Designing a minibinder against a Merdimmobilis hominis metallophosphoesterase

An arginine on one of the target's helices stands out at this site, offering both a positive charge and a long side chain to lean against. Nearby lie more basic residues and a loop with two consecutive prolines. The target is a metallophosphoesterase from Merdimmobilis hominis, possibly a single domain of it, and the binder is a 63-residue miniprotein. All structures and binding outcomes here are computed, not measured.

Target sequence: MIYITGDMHGDFSRFHDVKKAHIKKGDTLIICGDFGFLWEGSKKEEATLKKIGKLPYQVLFVDGSHENHKLLLSYPETDFAGDRARNLSGSLYLLRRGGIYTIEEKTIFAFGGGVSTDENASRNNEDYLLPSAEEIERASHLLAEHGDKVDFIVTHDAPVRLQRSVDLEDADHLDHLHTFLEEVSKTITFKQWYCGKYHLNRKIPPRYHMLFTDVVKVE

Starting binder: MSKIIKSLLEEYEEVKELYKEALKKSEESGSTNEEEEEYQKQLADYLATLKRIIEKEIKKENQ

That arginine is the target's R161. At the start, the binder's first helix forms salt bridges from E11 to R161 and R207, and from E14 to R207. Its second helix lays Y39 and L43 against the target's P205, and Y46 against R161, I204 and Y208. Below, residues numbered 160 or higher belong to the target and the others to the binder. Each candidate is made from the best design so far, called the reference, and compared with it.

1. Say we build I4F and V15I into the binder: is that a gain, a loss or no real change? A large gain is predicted. In the first helix, I4 rests on the target's K186 and T187, whereas F4 lies against V160 and E182. V15 only grazes the prolines, while I15 settles on P206. The whole pose shifts: S7 hydrogen-bonds to R161 and touches K186, and L8 meets R161, while E14 leaves P206, Q42 leaves R202 and Y46 leaves R161. The larger nonpolar side chains may seat the helix better, though their contributions cannot be separated. Both go into the reference.

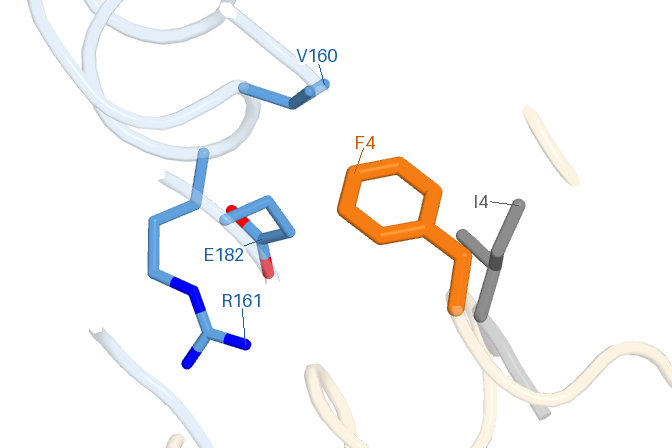
I4F near target V160, R161 and E182, with the old binder laid onto the new pose, the old side chain gray, the new one orange and target residues blue. Throughout, dashed lines are the polar contacts of just the one model drawn; the discussion ignores those that don't recur across predictions.

2. How would you class E14Y with E57K: gain, loss or neutral? A large predicted loss. In the reference, E14 pairs with the target's R207, and E57, in the second helix, now pairs with R164. The candidate has no reliable placement on the target. Tyrosine gives up one negative charge and lysine reverses the other, so either could be responsible. The reference stands.

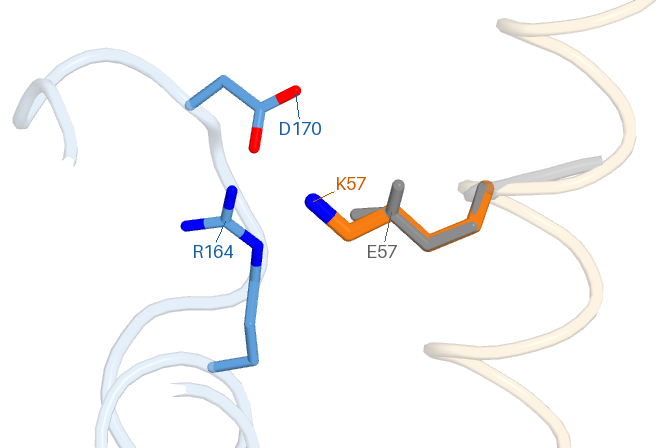
E57K near target R164 and D170, with the candidate laid onto the earlier pose.

3. Should we worry about what Q42E and E57A do to binding? Yes, it is predicted to become much worse. Q42 lies against the target's P205 and E57 bridges to R164, but once they change, no dependable complex emerges. Alanine cannot make the salt bridge, and a charge may be unwelcome beside the proline ring. Neither substitution is kept.

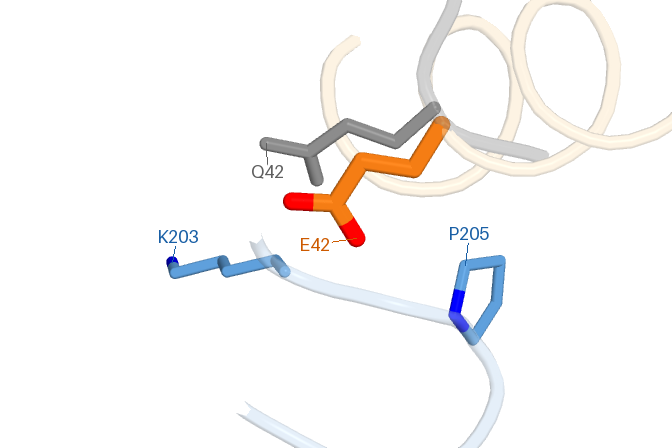
Q42E beside target K203 and P205.

4. What do L43Y and T49S do to the interaction? They loosen it in the prediction. Both sit in the second helix. Y43 touches the target's P205 as L43 does, and S49 keeps T49's contact with S165 while adding a hydrogen bond to its backbone. Farther along, however, the binder's K56 loses its contact and backbone hydrogen bond with L168. The bulkier tyrosine may nudge the helix, but that is an inference from a paired change. The reference stays as it is.

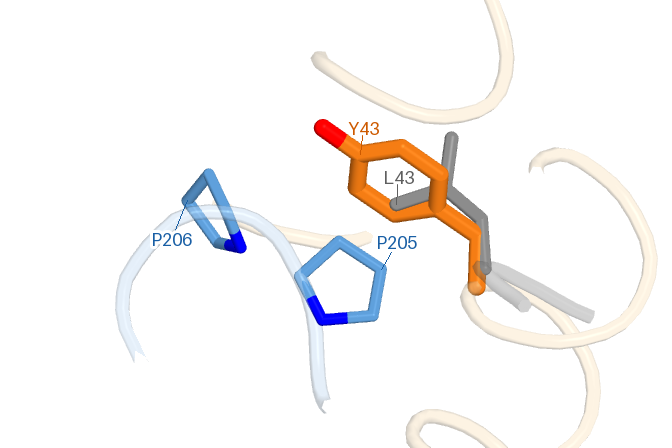
L43Y beside target P205 and P206.

5. Would you keep or drop a candidate with K3D and K56E? Keep it, since predicted binding improves. K3, at the start of the first helix, has no steady partner, and D3 just brushes the target's K186. At position 56, lysine's contacts with L168 give way to a salt bridge from glutamate to R164. Replacing two positive charges with negative ones plausibly suits this basic surface, although neither can claim the gain alone. This becomes the reference.

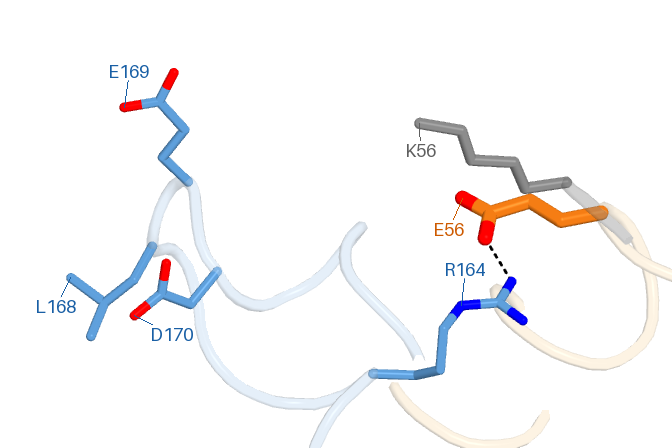
K56E among target R164, L168, E169 and D170.

6. Suppose we introduce Y46W: does binding rise, fall or hold? It is predicted to rise. Y46, in the middle of the second helix, touches only the target's I204. W46 keeps that contact and reaches L162 and S165, and F4 picks up a contact with R161. The broader indole ring appears to fill the space between the target's helix and strand more completely. As the only substitution, it earns the credit and joins the reference.

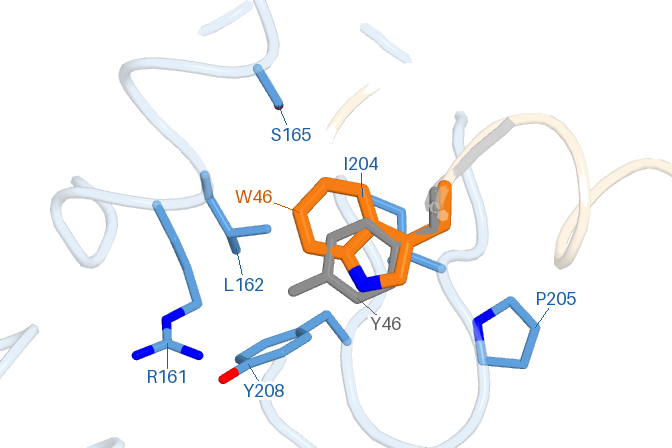
Y46W among target R161, L162, S165, I204, P205 and Y208.

7. Is the pairing of S7D and E11W favorable, unfavorable or neutral? Strongly unfavorable, by prediction. In the reference, S7 hydrogen-bonds to the target's R161 and touches K186, while E11 bridges R161 and R207. The candidate cannot be placed with confidence. Tryptophan removes the charge shared by those arginines and adds considerable bulk, and an aspartate one turn away does not appear to compensate. Both are discarded.

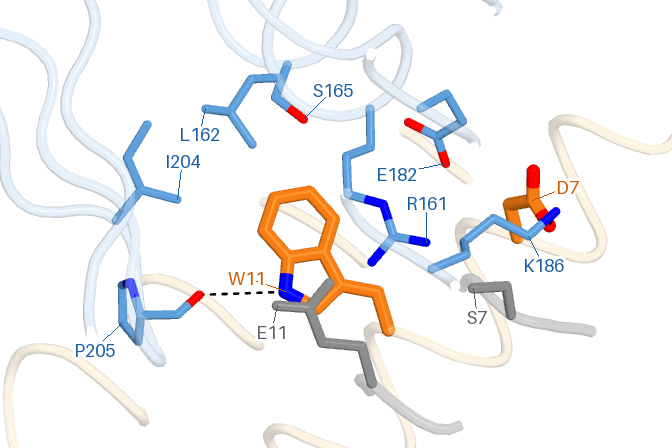
E11W and S7D near target R161, L162, S165, E182, K186, I204 and P205.

8. Is there cause for concern with L8M and L43G? Yes, predicted binding falls sharply. L8 leans on the target's R161 and L43 on P205, and their replacements leave the binder's position uncertain. Methionine is a fairly mild exchange for leucine, whereas glycine removes the side chain and tends to destabilize helices. That makes L43G the likelier cause, though it is not tested alone. Both leucines stay.

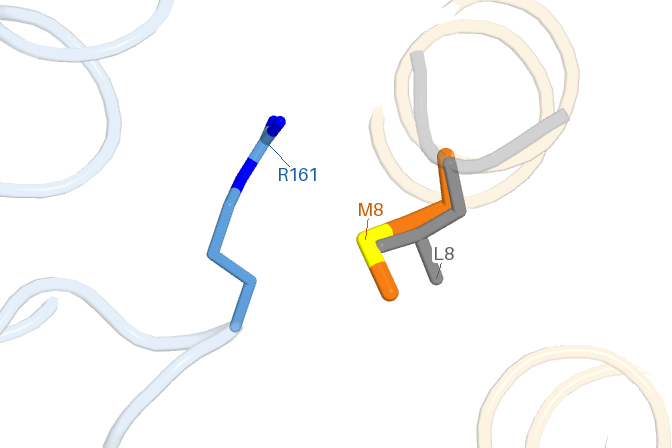
L8M beside target R161.

9. What effect does T49S have by itself? Nothing notable, as the predicted interaction holds. T49 sits against the target's S165, which the smaller serine only skims, and F4 loses its contact with R161. The threonine methyl group seems to matter little. This points toward L43Y as the trouble in candidate 4, although the reference has changed since then. T49 is retained.

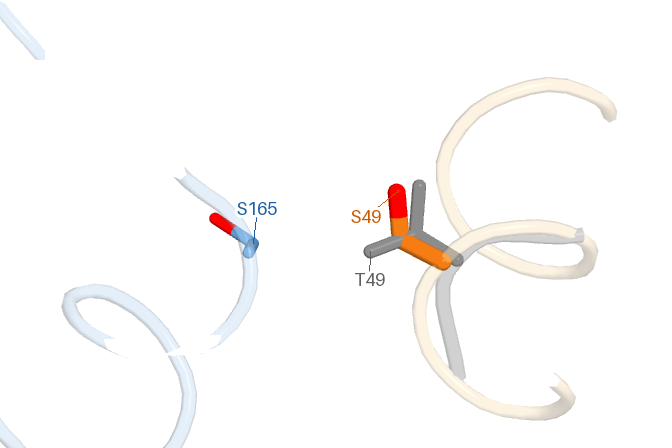
T49S beside target S165.

10. Are Y39E and E56S worth keeping, or better dropped? Either way, for predicted binding hardly shifts. Y39 rests on the target's P205, which E39 scarcely reaches. S56 gives up the salt bridge to R164 and touches L168, as does the binder's I53. The new contacts may offset the lost ones, or both positions may simply contribute little. The reference is unchanged.

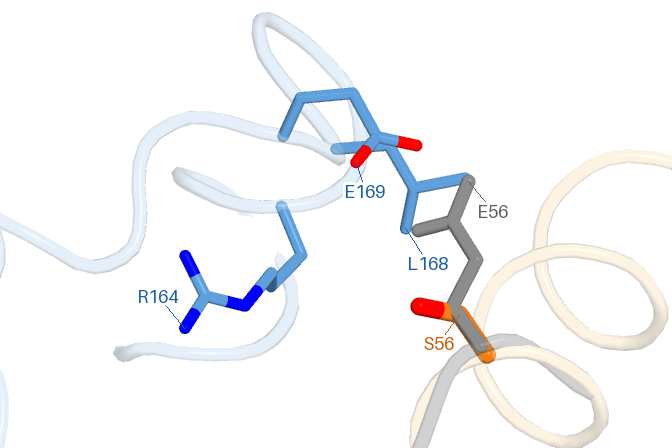
E56S near target R164, L168 and E169.

11. Say we engineer in S7W and E57D: gain, loss or little difference? A large loss is expected. S7 normally hydrogen-bonds to the target's R161 beside K186, and E57 pairs with R164, but this candidate finds no convincing pose. Tryptophan may be too large for serine's place, while aspartate keeps the charge of glutamate with a shorter reach. Either could explain the result, and neither is carried forward.

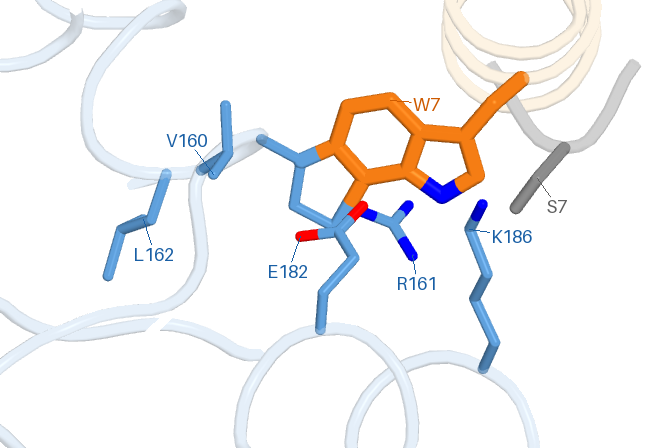
S7W among target V160, R161, L162, E182 and K186.

12. Where does E11L belong: with the gains, the losses or the neutral changes? With the large predicted losses. E11 forms salt bridges to the target's R161 and R207, and with leucine there the complex is no longer reliably modelled. Leucine suits a helix and is similar in size, so the missing carboxylate is the probable cause. This lone substitution also shows that losing E11 could be enough to explain candidate 7. The glutamate stays.

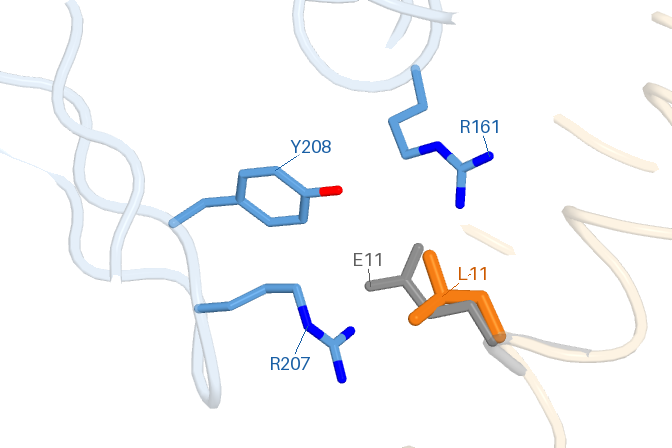
E11L near target R161, R207 and Y208, with the candidate laid onto the earlier pose.

13. Need we be uneasy about Y39F and E56Q? No, they seem to leave predicted binding alone. F39 lies on the target's P205 just as tyrosine does, suggesting that the hydroxyl is dispensable. Q56 exchanges the R164 salt bridge for contact with L168, much as serine does in candidate 10. With no clear gain, the reference remains.

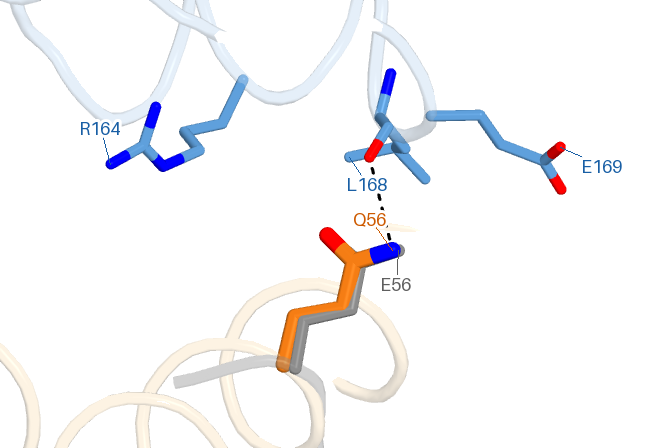
E56Q near target R164, L168 and E169.

14. How does the interaction respond to F4V and E14Q? It loosens greatly in the model. F4 spans the target's V160, R161 and E182, and E14 pairs with R207, but the candidate has no trustworthy pose. Valine covers much less surface than phenylalanine, and glutamine keeps glutamate's shape without its charge. The first helix may thus lose its grip in two places, though the blame cannot be divided. Both substitutions are set aside.

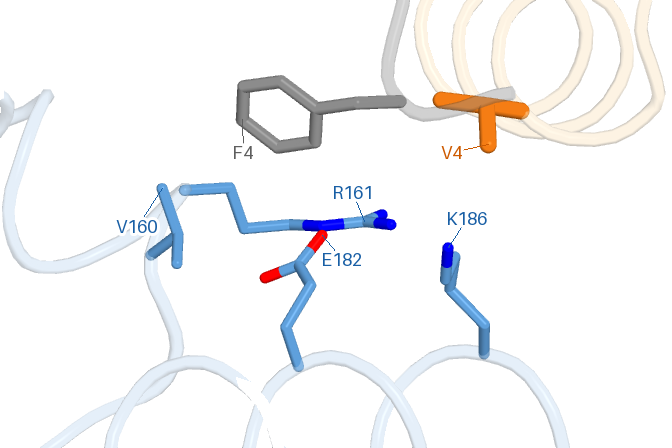
F4V near target V160, R161, E182 and K186.

15. Would you adopt E56Q alone, or pass on it? It makes little difference to predicted binding. This time Q56 hydrogen-bonds to the target's R164 in place of the salt bridge. A negative charge here appears unnecessary, perhaps because the binder's neighboring E57 already pairs with the same arginine. The reference keeps E56.

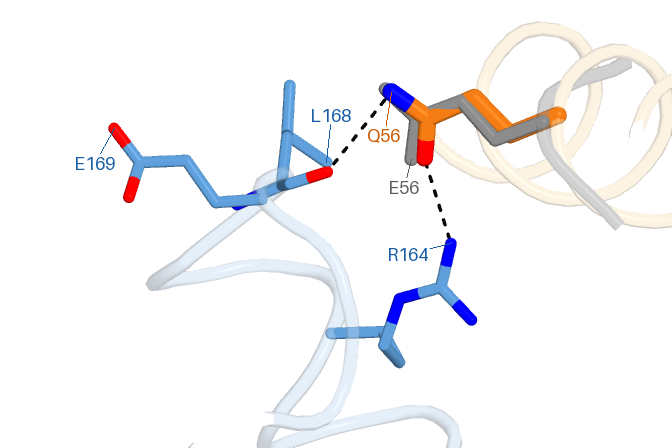
E56Q alone, near target R164, L168 and E169.

16. Imagine making S7I and Q42W: does binding improve, decline or stay put? It is predicted to decline steeply. S7 supplies a hydrogen bond to the target's R161 and Q42 rests on P205, and after the change no definite binding arrangement is found. Branched isoleucine cannot make serine's bond, and tryptophan may crowd the proline loop. Either would fit the outcome, and the reference is left alone.

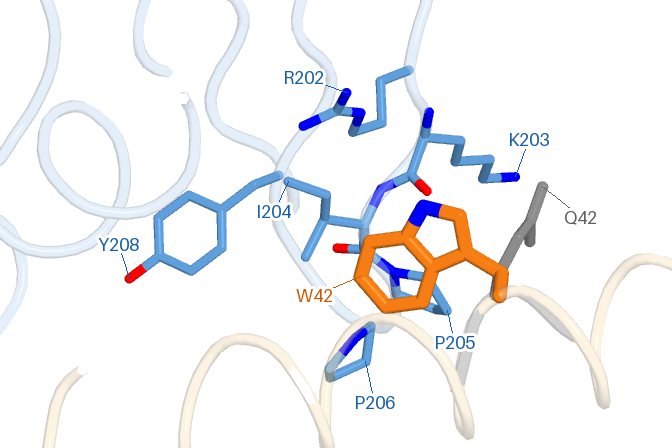
Q42W near target R202, K203, I204, P205, P206 and Y208, with the candidate laid onto the earlier pose.

17. Would you call E56K helpful, harmful or neutral? Neutral, according to the prediction. The restored lysine loses the salt bridge to the target's R164 and lies against L168 instead. Since even a charge reversal is tolerated, that bridge is unlikely to be essential. The gain in candidate 5 may therefore owe something to K3D, though its slight contact explains little and W46 has arrived since. E56 stays.

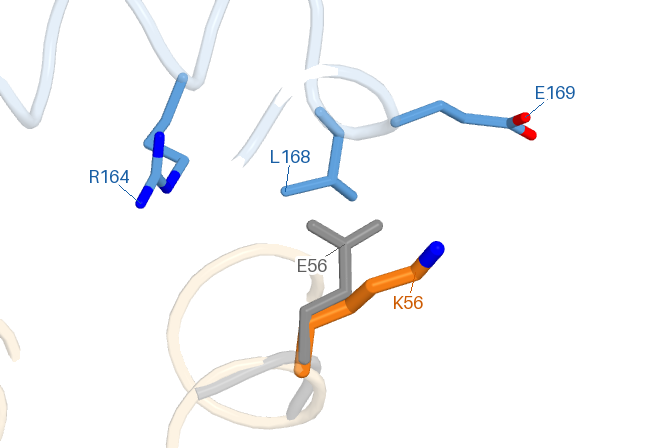
E56K near target R164, L168 and E169.

18. Should E14L and Q42V give us pause? Yes, binding is predicted to suffer badly. E14 bridges to the target's R207 and Q42 touches P205, and the altered binder cannot be positioned with any certainty. Leucine removes the charge, while valine is shorter than glutamine and less suited to a helix. Every candidate altering either position fares poorly, but always with a second substitution present. Neither is adopted.

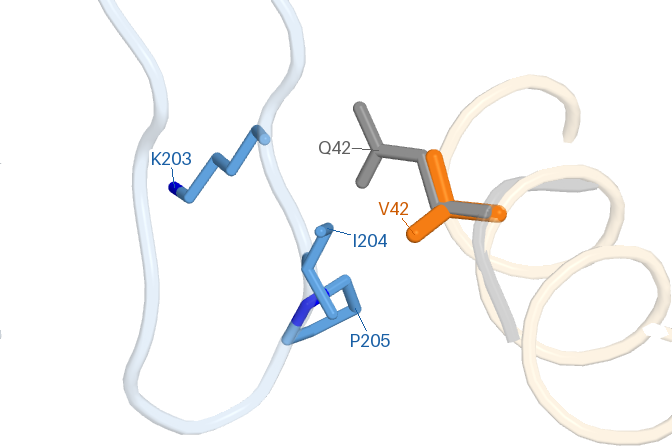
Q42V near target K203, I204 and P205, with the candidate laid onto the earlier pose.

The best design overall is candidate 6, which carries K3D, I4F, V15I, Y46W and K56E. Its interface is modelled with confidence, and its predicted binding is far better than that of the starting binder.

Final binder: MSDFIKSLLEEYEEIKELYKEALKKSEESGSTNEEEEEYQKQLADWLATLKRIIEEEIKKENQ

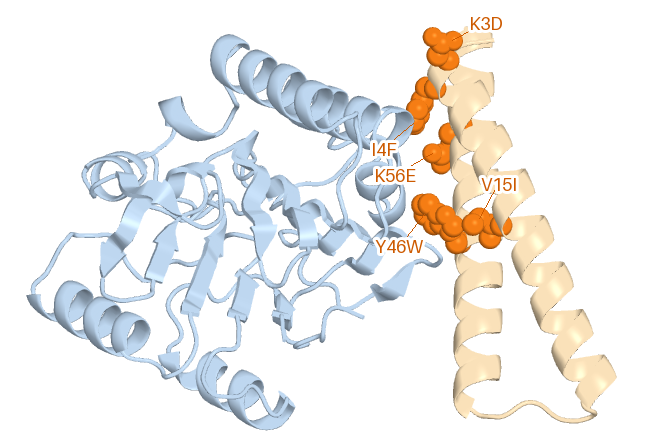
The whole final complex, with the target pale blue, the binder pale orange and the side chains that differ from the start as orange spheres.

For this target, the predictions favor a binder that meets the arginines with acidic residues and covers the neighboring surface with large nonpolar ones. The clearest single-substitution evidence supports glutamate at binder position 11, between the target's R161 and R207, and tryptophan at 46, against L162, S165 and I204.

Evidence from paired substitutions is less certain. It favors phenylalanine at 4 against the target's V160, R161 and E182, together with isoleucine at 15, and a small hydrogen-bonding serine at 7 beside R161. It also supports keeping glutamates at 14 and 57 for R207 and R164, Q42 and L43 against P205, and L8 against R161. Aspartate at 3 is part of a predicted gain, but its own role is unresolved.

Binder positions 39, 49 and 56 look more forgiving, with 56 accepting acidic, neutral and basic side chains. The predictions argue against removing the charge at 11 and, more tentatively, against losing the glutamates at 14 or 57, shrinking 4, adding bulk at 7, replacing Q42, or putting glycine or tyrosine at 43.